# A nanobody against a Flavobacterium DUF4168 protein

The target was a DUF4168 domain-containing protein from Flavobacterium.

Target sequence: MKNFLVVGILFFSLVSFAQKTTQATLTSPQTTKSAGIDVKKVESNLEELSTVLTLTEQQRESFKELFTTKYRLLNEATGGSEERKEIIYQTIARKIEASIPADQFEKLKANKEVFHNITH

Starting nanobody, numbered sequentially along the chain: QVQLVESGGGLVQAGGSLRLSCAASGRPSFIFTTGWFRQAPGKERDIVAAIFGIDDSTYYADSVKGRFTISRDNAKNTVYLQMNSLKPEDTAVYYCNALYFDAGDGEDEDSWGQGTQVTVSS

All structures and effects on binding described here are computed estimates, and none was measured.

## CDR3 and CDR2 along the target helix

In the first round, predicted affinity following L99I turned out higher. Leu99, in the binder's CDR3, had rested against target Leu73 and Ile88, whereas isoleucine lay against target Thr91. The pose shifted, bringing binder Phe32 onto target Thr91, Arg94 and Lys95 and taking binder Phe101 off target Leu73. Isoleucine is similarly hydrophobic but branches closer to the backbone, so the benefit probably came from shape and the resulting fit. This design became the current lead.

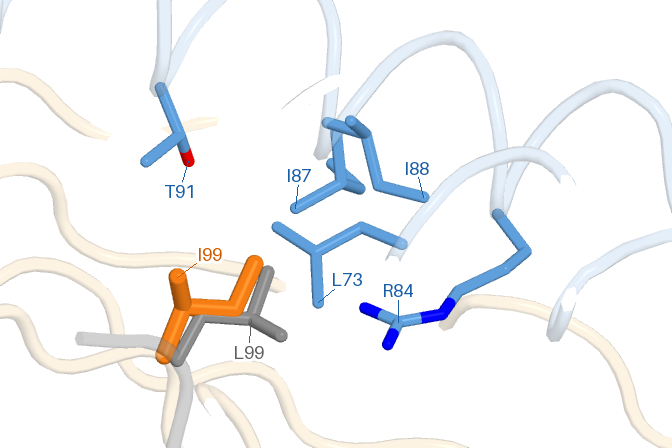
L99I is shown with the old side chain in gray, the new one in orange, and target Leu73, Arg84, Ile87, Ile88 and Thr91 in blue. In every panel, a dashed line is a polar contact in that particular model; the text follows the consensus of the predictions, so the two can differ.

The next round made S57G and F101D together, and the computed outcome was essentially no change. Glycine gave up the hydrogen bond from binder Ser57 to target Arg94. Binder Phe101 had nestled among target Thr69, Thr91, Ile92 and Lys95, but aspartate found no lasting partner. As the nanobody moved, its Asp46, Ile47 and Asp55 gained contacts with target Ser81, Arg84 and Arg94, respectively, while its Phe32 and Thr33 lost some packing. Gains and losses may have cancelled, and neither substitution was kept.

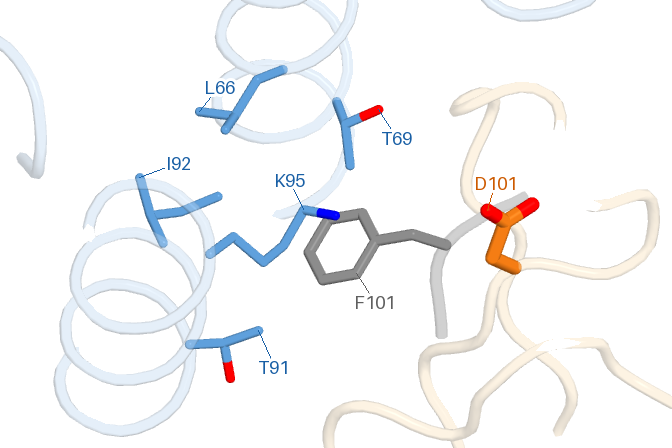
F101D is shown with target Leu66, Thr69, Thr91, Ile92 and Lys95.

Against the current lead, F52M with G53R lost heavily on predicted binding. In CDR2, the ring of binder Phe52 had covered target Ile87, Gln90 and Arg94, while Gly53 only grazed that arginine. The variant could not be placed reliably. Losing the flat ring or adding a positive charge near target Arg94 could each have hurt, but the two cannot be separated here.

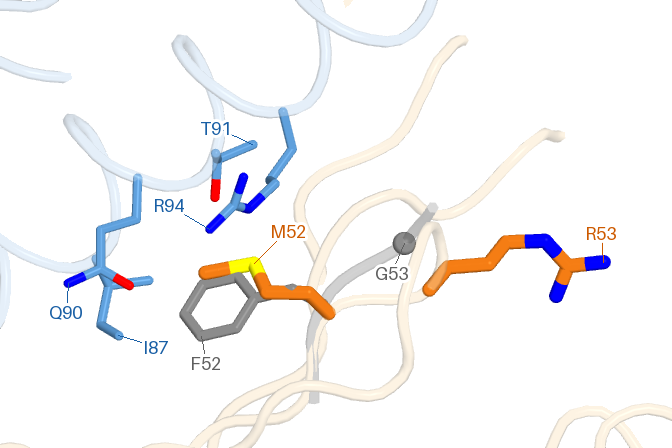
F52M and G53R are shown with target Ile87, Gln90, Thr91 and Arg94.

For S57I with D108S, the prediction was a gain of affinity. Binder Asp108 had sat near the like charge of target Glu76. In the shifted pose, serine lay against target Thr69 and hydrogen-bonded to it, with a backbone hydrogen bond to target Arg72 as well. Binder Ile57 surrendered the hydrogen bond to target Arg94, and binder Phe32 traded target Thr91 for Ala98. Relief of repulsion is a plausible explanation, though neither substitution was tested alone. Both were carried forward.

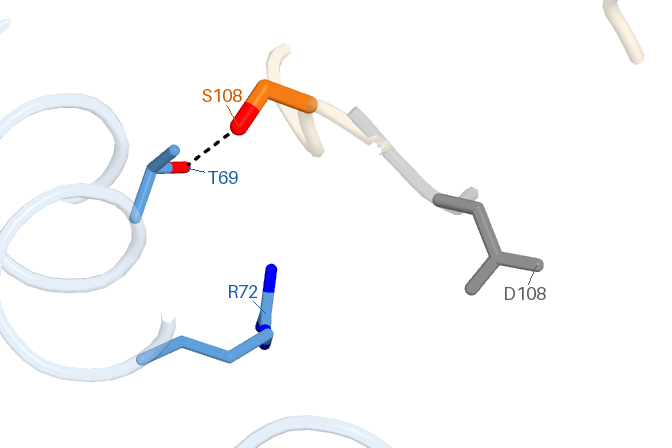
D108S is shown with target Thr69 and Arg72, the old binder laid onto the new pose.

Modelled affinity following F52K and I57Y turned out far lower, and the current lead stayed. No trustworthy pose emerged to explain why. Binder Ile57 had hardly engaged the target, whereas lysine at 52 replaced a well-seated ring with a positive charge near target Arg94. That seems the likelier problem, although the bulky tyrosine may have contributed.

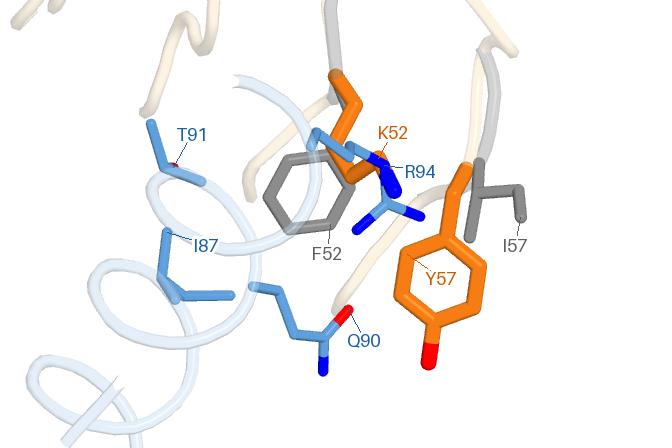
F52K and I57Y are shown with target Ile87, Gln90, Thr91 and Arg94, the variant laid onto the earlier design's pose.

## CDR3 and the surface around target Thr69 and Arg84

The following round introduced E109G and D110E, and the computed outcome was an improvement. Binder Glu109 had no stable partner, and glycine only brushed target Thr69 and Leu73. Binder Glu110, like the aspartate before it, leaned on target Leu73 near Glu76, but it also formed a salt bridge with target Arg84. Aspartate had made that bridge in the starting design and since lost it, so the extra methylene may have restored the reach. The pair entered the current lead together.

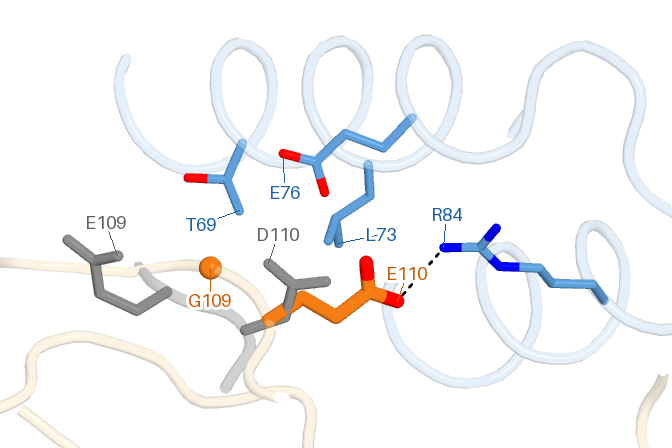
D110E and E109G are shown with target Thr69, Leu73, Glu76 and Arg84.

Against this lead, F101Y lost by a wide margin on predicted binding. Tyrosine left the site formed by target Thr69, Thr91, Ile92 and Lys95 and merely skimmed target Leu14. In the altered pose, binder Phe32 and Thr33 also lost their packing against target Arg94 and Thr91, respectively. The added hydroxyl may have been hard to accommodate where the plain ring had fitted.

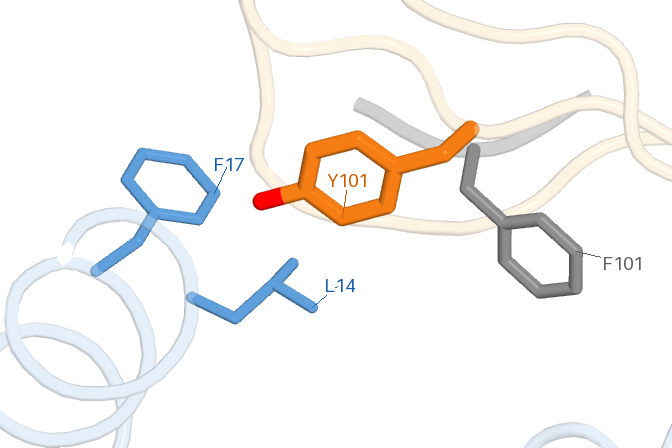
F101Y is shown with target Leu14 and Phe17, the old binder laid onto the new pose.

For E110K, the prediction was a large loss of affinity, and it was discarded. The complex could not be modelled with confidence, but lysine cannot replace the salt bridge from binder Glu110 to target Arg84. A positive charge might have suited nearby target Glu76, so the result suggests that complementing Arg84 mattered more.

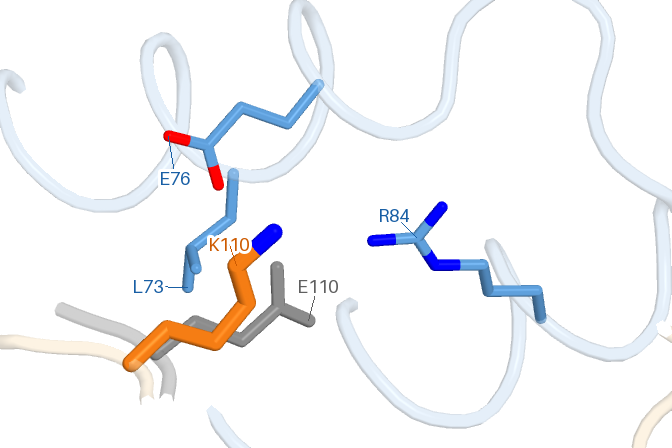
E110K is shown with target Leu73, Glu76 and Arg84, the variant laid onto the earlier design's pose.

Computed affinity following F101Y and G106R turned out far lower than the current lead's. Binder Arg106, like the glycine it replaced, had only a glancing contact with target Glu65 and formed no salt bridge. Binder Tyr101 again failed to settle on the target, and binder Phe32 and Thr33 lost the same packing as with F101Y alone. The tyrosine was probably enough to explain the drop.

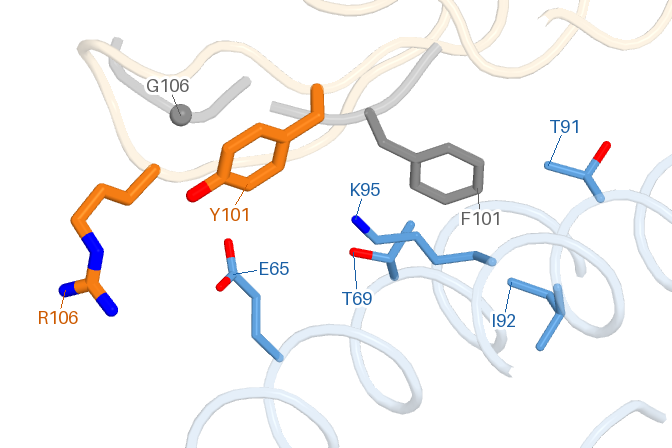
F101Y and G106R are shown with target Glu65, Thr69, Thr91, Ile92 and Lys95.

Another round combined F52R with F101L, and the predicted outcome was a steep decline. Both binder rings that had lain along the target helix from Ile87 to Lys95 were removed, and arginine brought a like charge toward target Arg94. Without a dependable pose, the damage cannot be apportioned, and leucine alone at 101 remained untested.

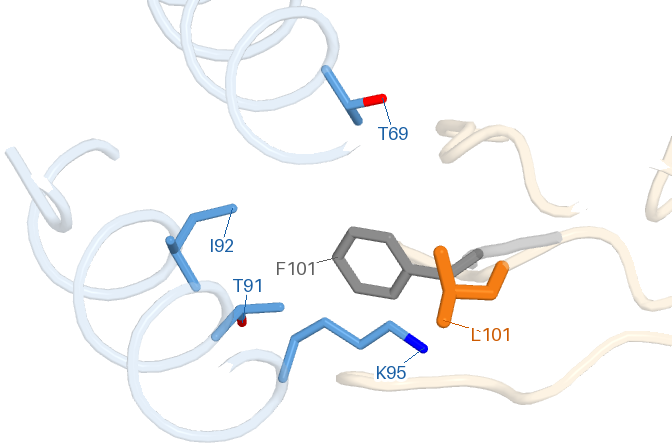
F101L is shown with target Thr69, Thr91, Ile92 and Lys95, the variant laid onto the earlier design's pose.

Against the unchanged lead, F101K was expected to bind far more weakly. Lysine kept none of the ring's contacts, and the shifted pose pulled binder Phe32 off target Arg94. Lost packing alone is an incomplete explanation, since aspartate here had been tolerated alongside S57G in an earlier lead. Repulsion from target Lys95 may have added to the cost.

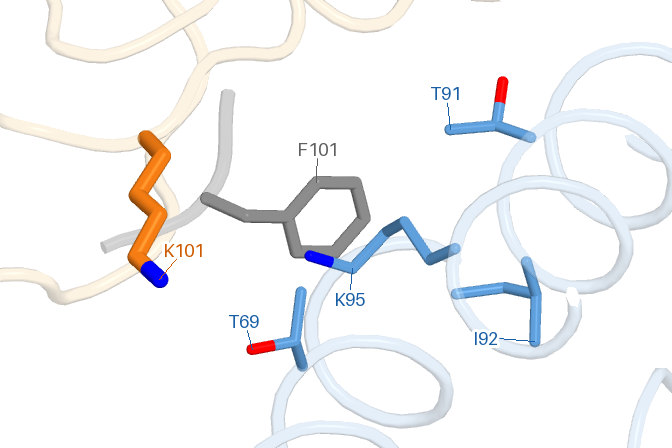
F101K is shown with target Thr69, Thr91, Ile92 and Lys95.

## CDR2, CDR1 and the aromatic contacts

For G53L, the prediction was a gain of affinity. Binder Gly53 had been at the fringe of target Arg94, and leucine made no persistent target contact. The only addition was binder Tyr59 settling against target Glu83. The contacts do not readily explain the gain, although replacing a flexible glycine may have steadied CDR2. Leu53 joined the current lead.

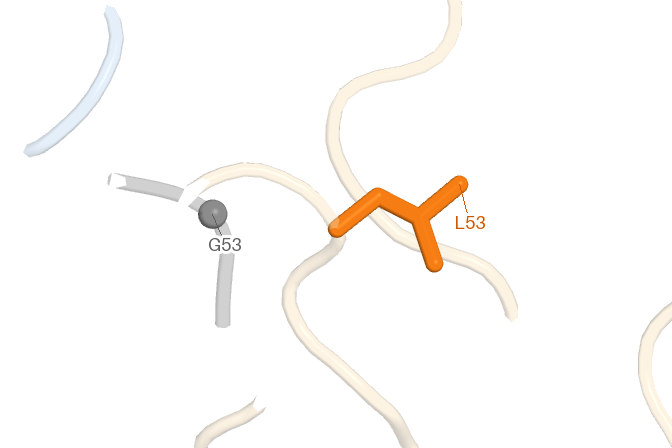
G53L is shown with no target residue close enough to be drawn.

Predicted affinity following F52Q and F101W turned out far lower. Tryptophan retained the target partners of binder Phe101, but glutamine at 52 made only faint contact with target Gln90, Thr91 and Arg94. The pose moved, and binder Ile54 and Asp55 lost their packing against target Arg94. New CDR3 contacts, including a salt bridge from binder Glu107 to target Arg72, apparently did not compensate. This points toward a loosened CDR2 without clearing the tryptophan.

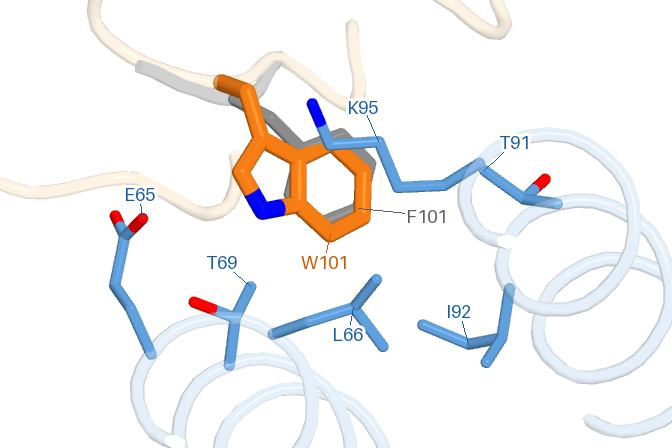
F101W is shown with target Glu65, Leu66, Thr69, Thr91, Ile92 and Lys95, the old binder laid onto the new pose.

The next round made F32Y in CDR1, and computed binding was about the same. Either ring lay across target Arg94, Lys95 and Ala98, so this site seemed to have room for a hydroxyl but little use for one. The current lead kept Phe32.

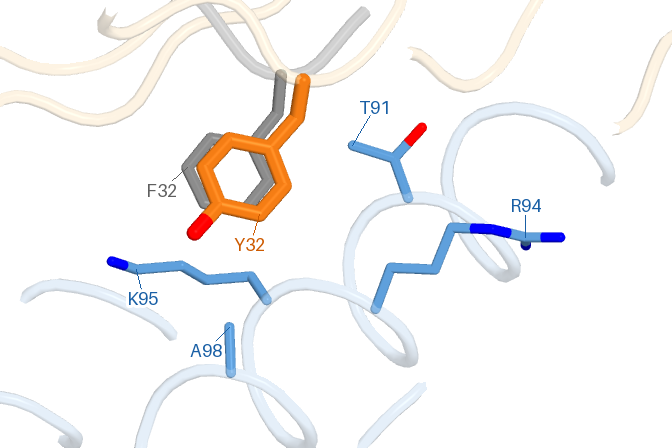
F32Y is shown with target Thr91, Arg94, Lys95 and Ala98.

Against the current lead, Y59F with I99T fell far behind on predicted binding. Without its hydroxyl, binder residue 59 held on to target Ile87 but lost Glu83. Binder Thr99 still met target Thr91, though with a smaller, more polar side chain, and binder Thr33 lost its packing there as the pose shifted. Either substitution could have been responsible.

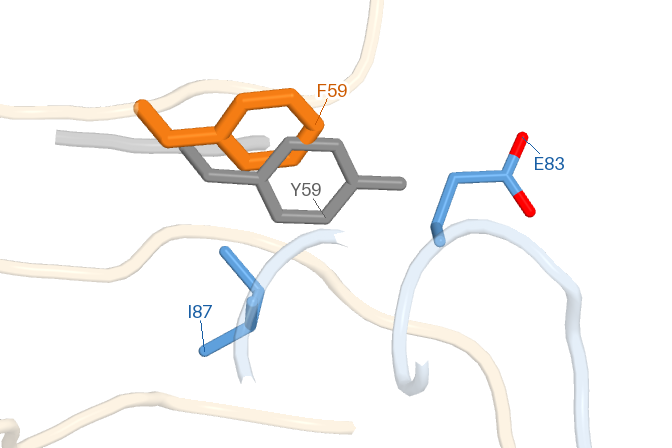
Y59F is shown with target Glu83 and Ile87.

## The loops beside target Thr69 and Arg94

For S108G, the prediction was little change in affinity, and the serine stayed. Glycine made backbone hydrogen bonds with target Thr69 and Arg72, suggesting that this position needed no side chain. In the shifted pose, binder Asp105 and Gly106 gained backbone hydrogen bonds with target Lys95 and Ser62, respectively. Perhaps offsetting these, Asp105 approached the like charge of target Glu65, and binder Phe101 slipped off target Thr91 and Ile92.

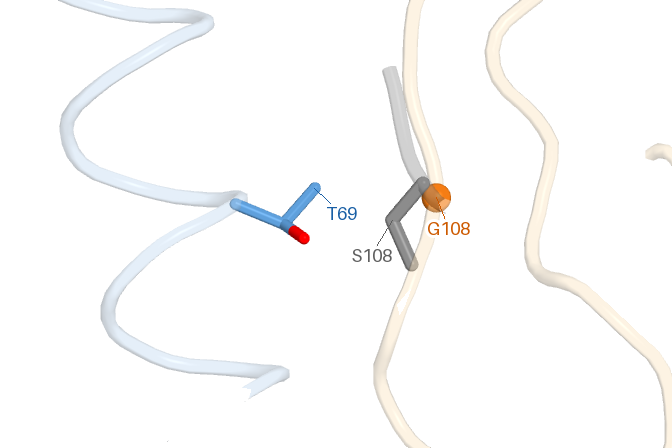
S108G is shown with target Thr69, the old binder laid onto the new pose.

Modelled affinity following F52V and I54V turned out far lower. Binder Val52 still reached target Arg94 but no longer Ile87 or Gln90, while binder Val54 and Asp55 lost their packing against that arginine. Both substitutions preserved hydrophobic character, so the loss suggests that size and shape also mattered in CDR2.

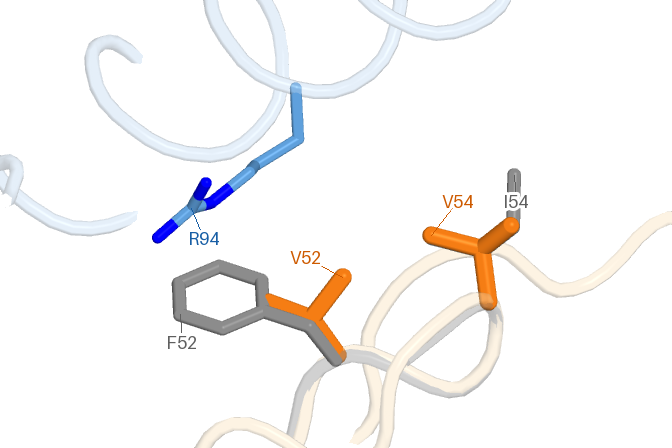
F52V and I54V are shown with target Arg94, the old binder laid onto the new pose.

## The whole interface

The best design carried G53L, S57I, L99I, D108S, E109G and D110E. It was predicted to bind far better than the starting nanobody, with a confidently modelled interface.

Final sequence: QVQLVESGGGLVQAGGSLRLSCAASGRPSFIFTTGWFRQAPGKERDIVAAIFLIDDITYYADSVKGRFTISRDNAKNTVYLQMNSLKPEDTAVYYCNAIYFDAGDGESGESWGQGTQVTVSS

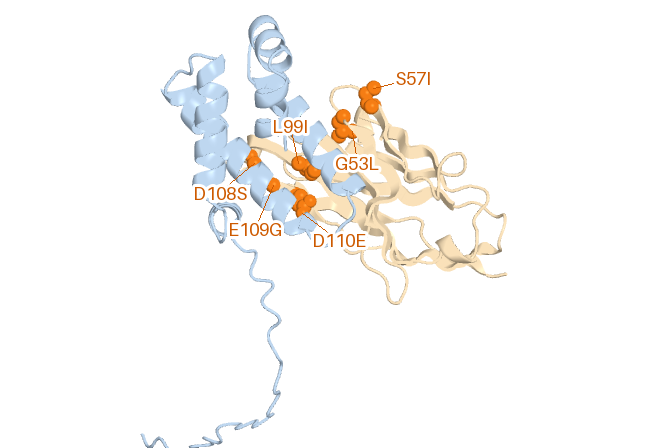
The final complex is shown with the target in pale blue, the binder in pale orange, and the side chains that differ from the start as orange spheres.

The predictions favored broad, largely nonpolar coverage of the target helix from Glu83 to Ala98, supplied chiefly by binder Phe32, Phe52, Ile54, Tyr59, Ile99 and Phe101. They preferred isoleucine to leucine at 99 and phenylalanine to tyrosine or lysine at 101, accepted phenylalanine or tyrosine at 32, and favored leucine over glycine at 53 despite its lack of direct contact.

Around that core, the favored design paired binder Asp55 and Glu110 with target Arg94 and Arg84, and hydrogen-bonded binder Thr33 and Asp46 to target Thr91 and Ser81. A small neutral residue at binder position 108 suited the surface by target Thr69 and Arg72.

The predictions argued against lysine at binder positions 101 and 110, tyrosine at 101, and combining Y59F with I99T. They also favored leaving Phe52 in place: every variant lacking it was predicted to bind far worse, although each carried a second substitution.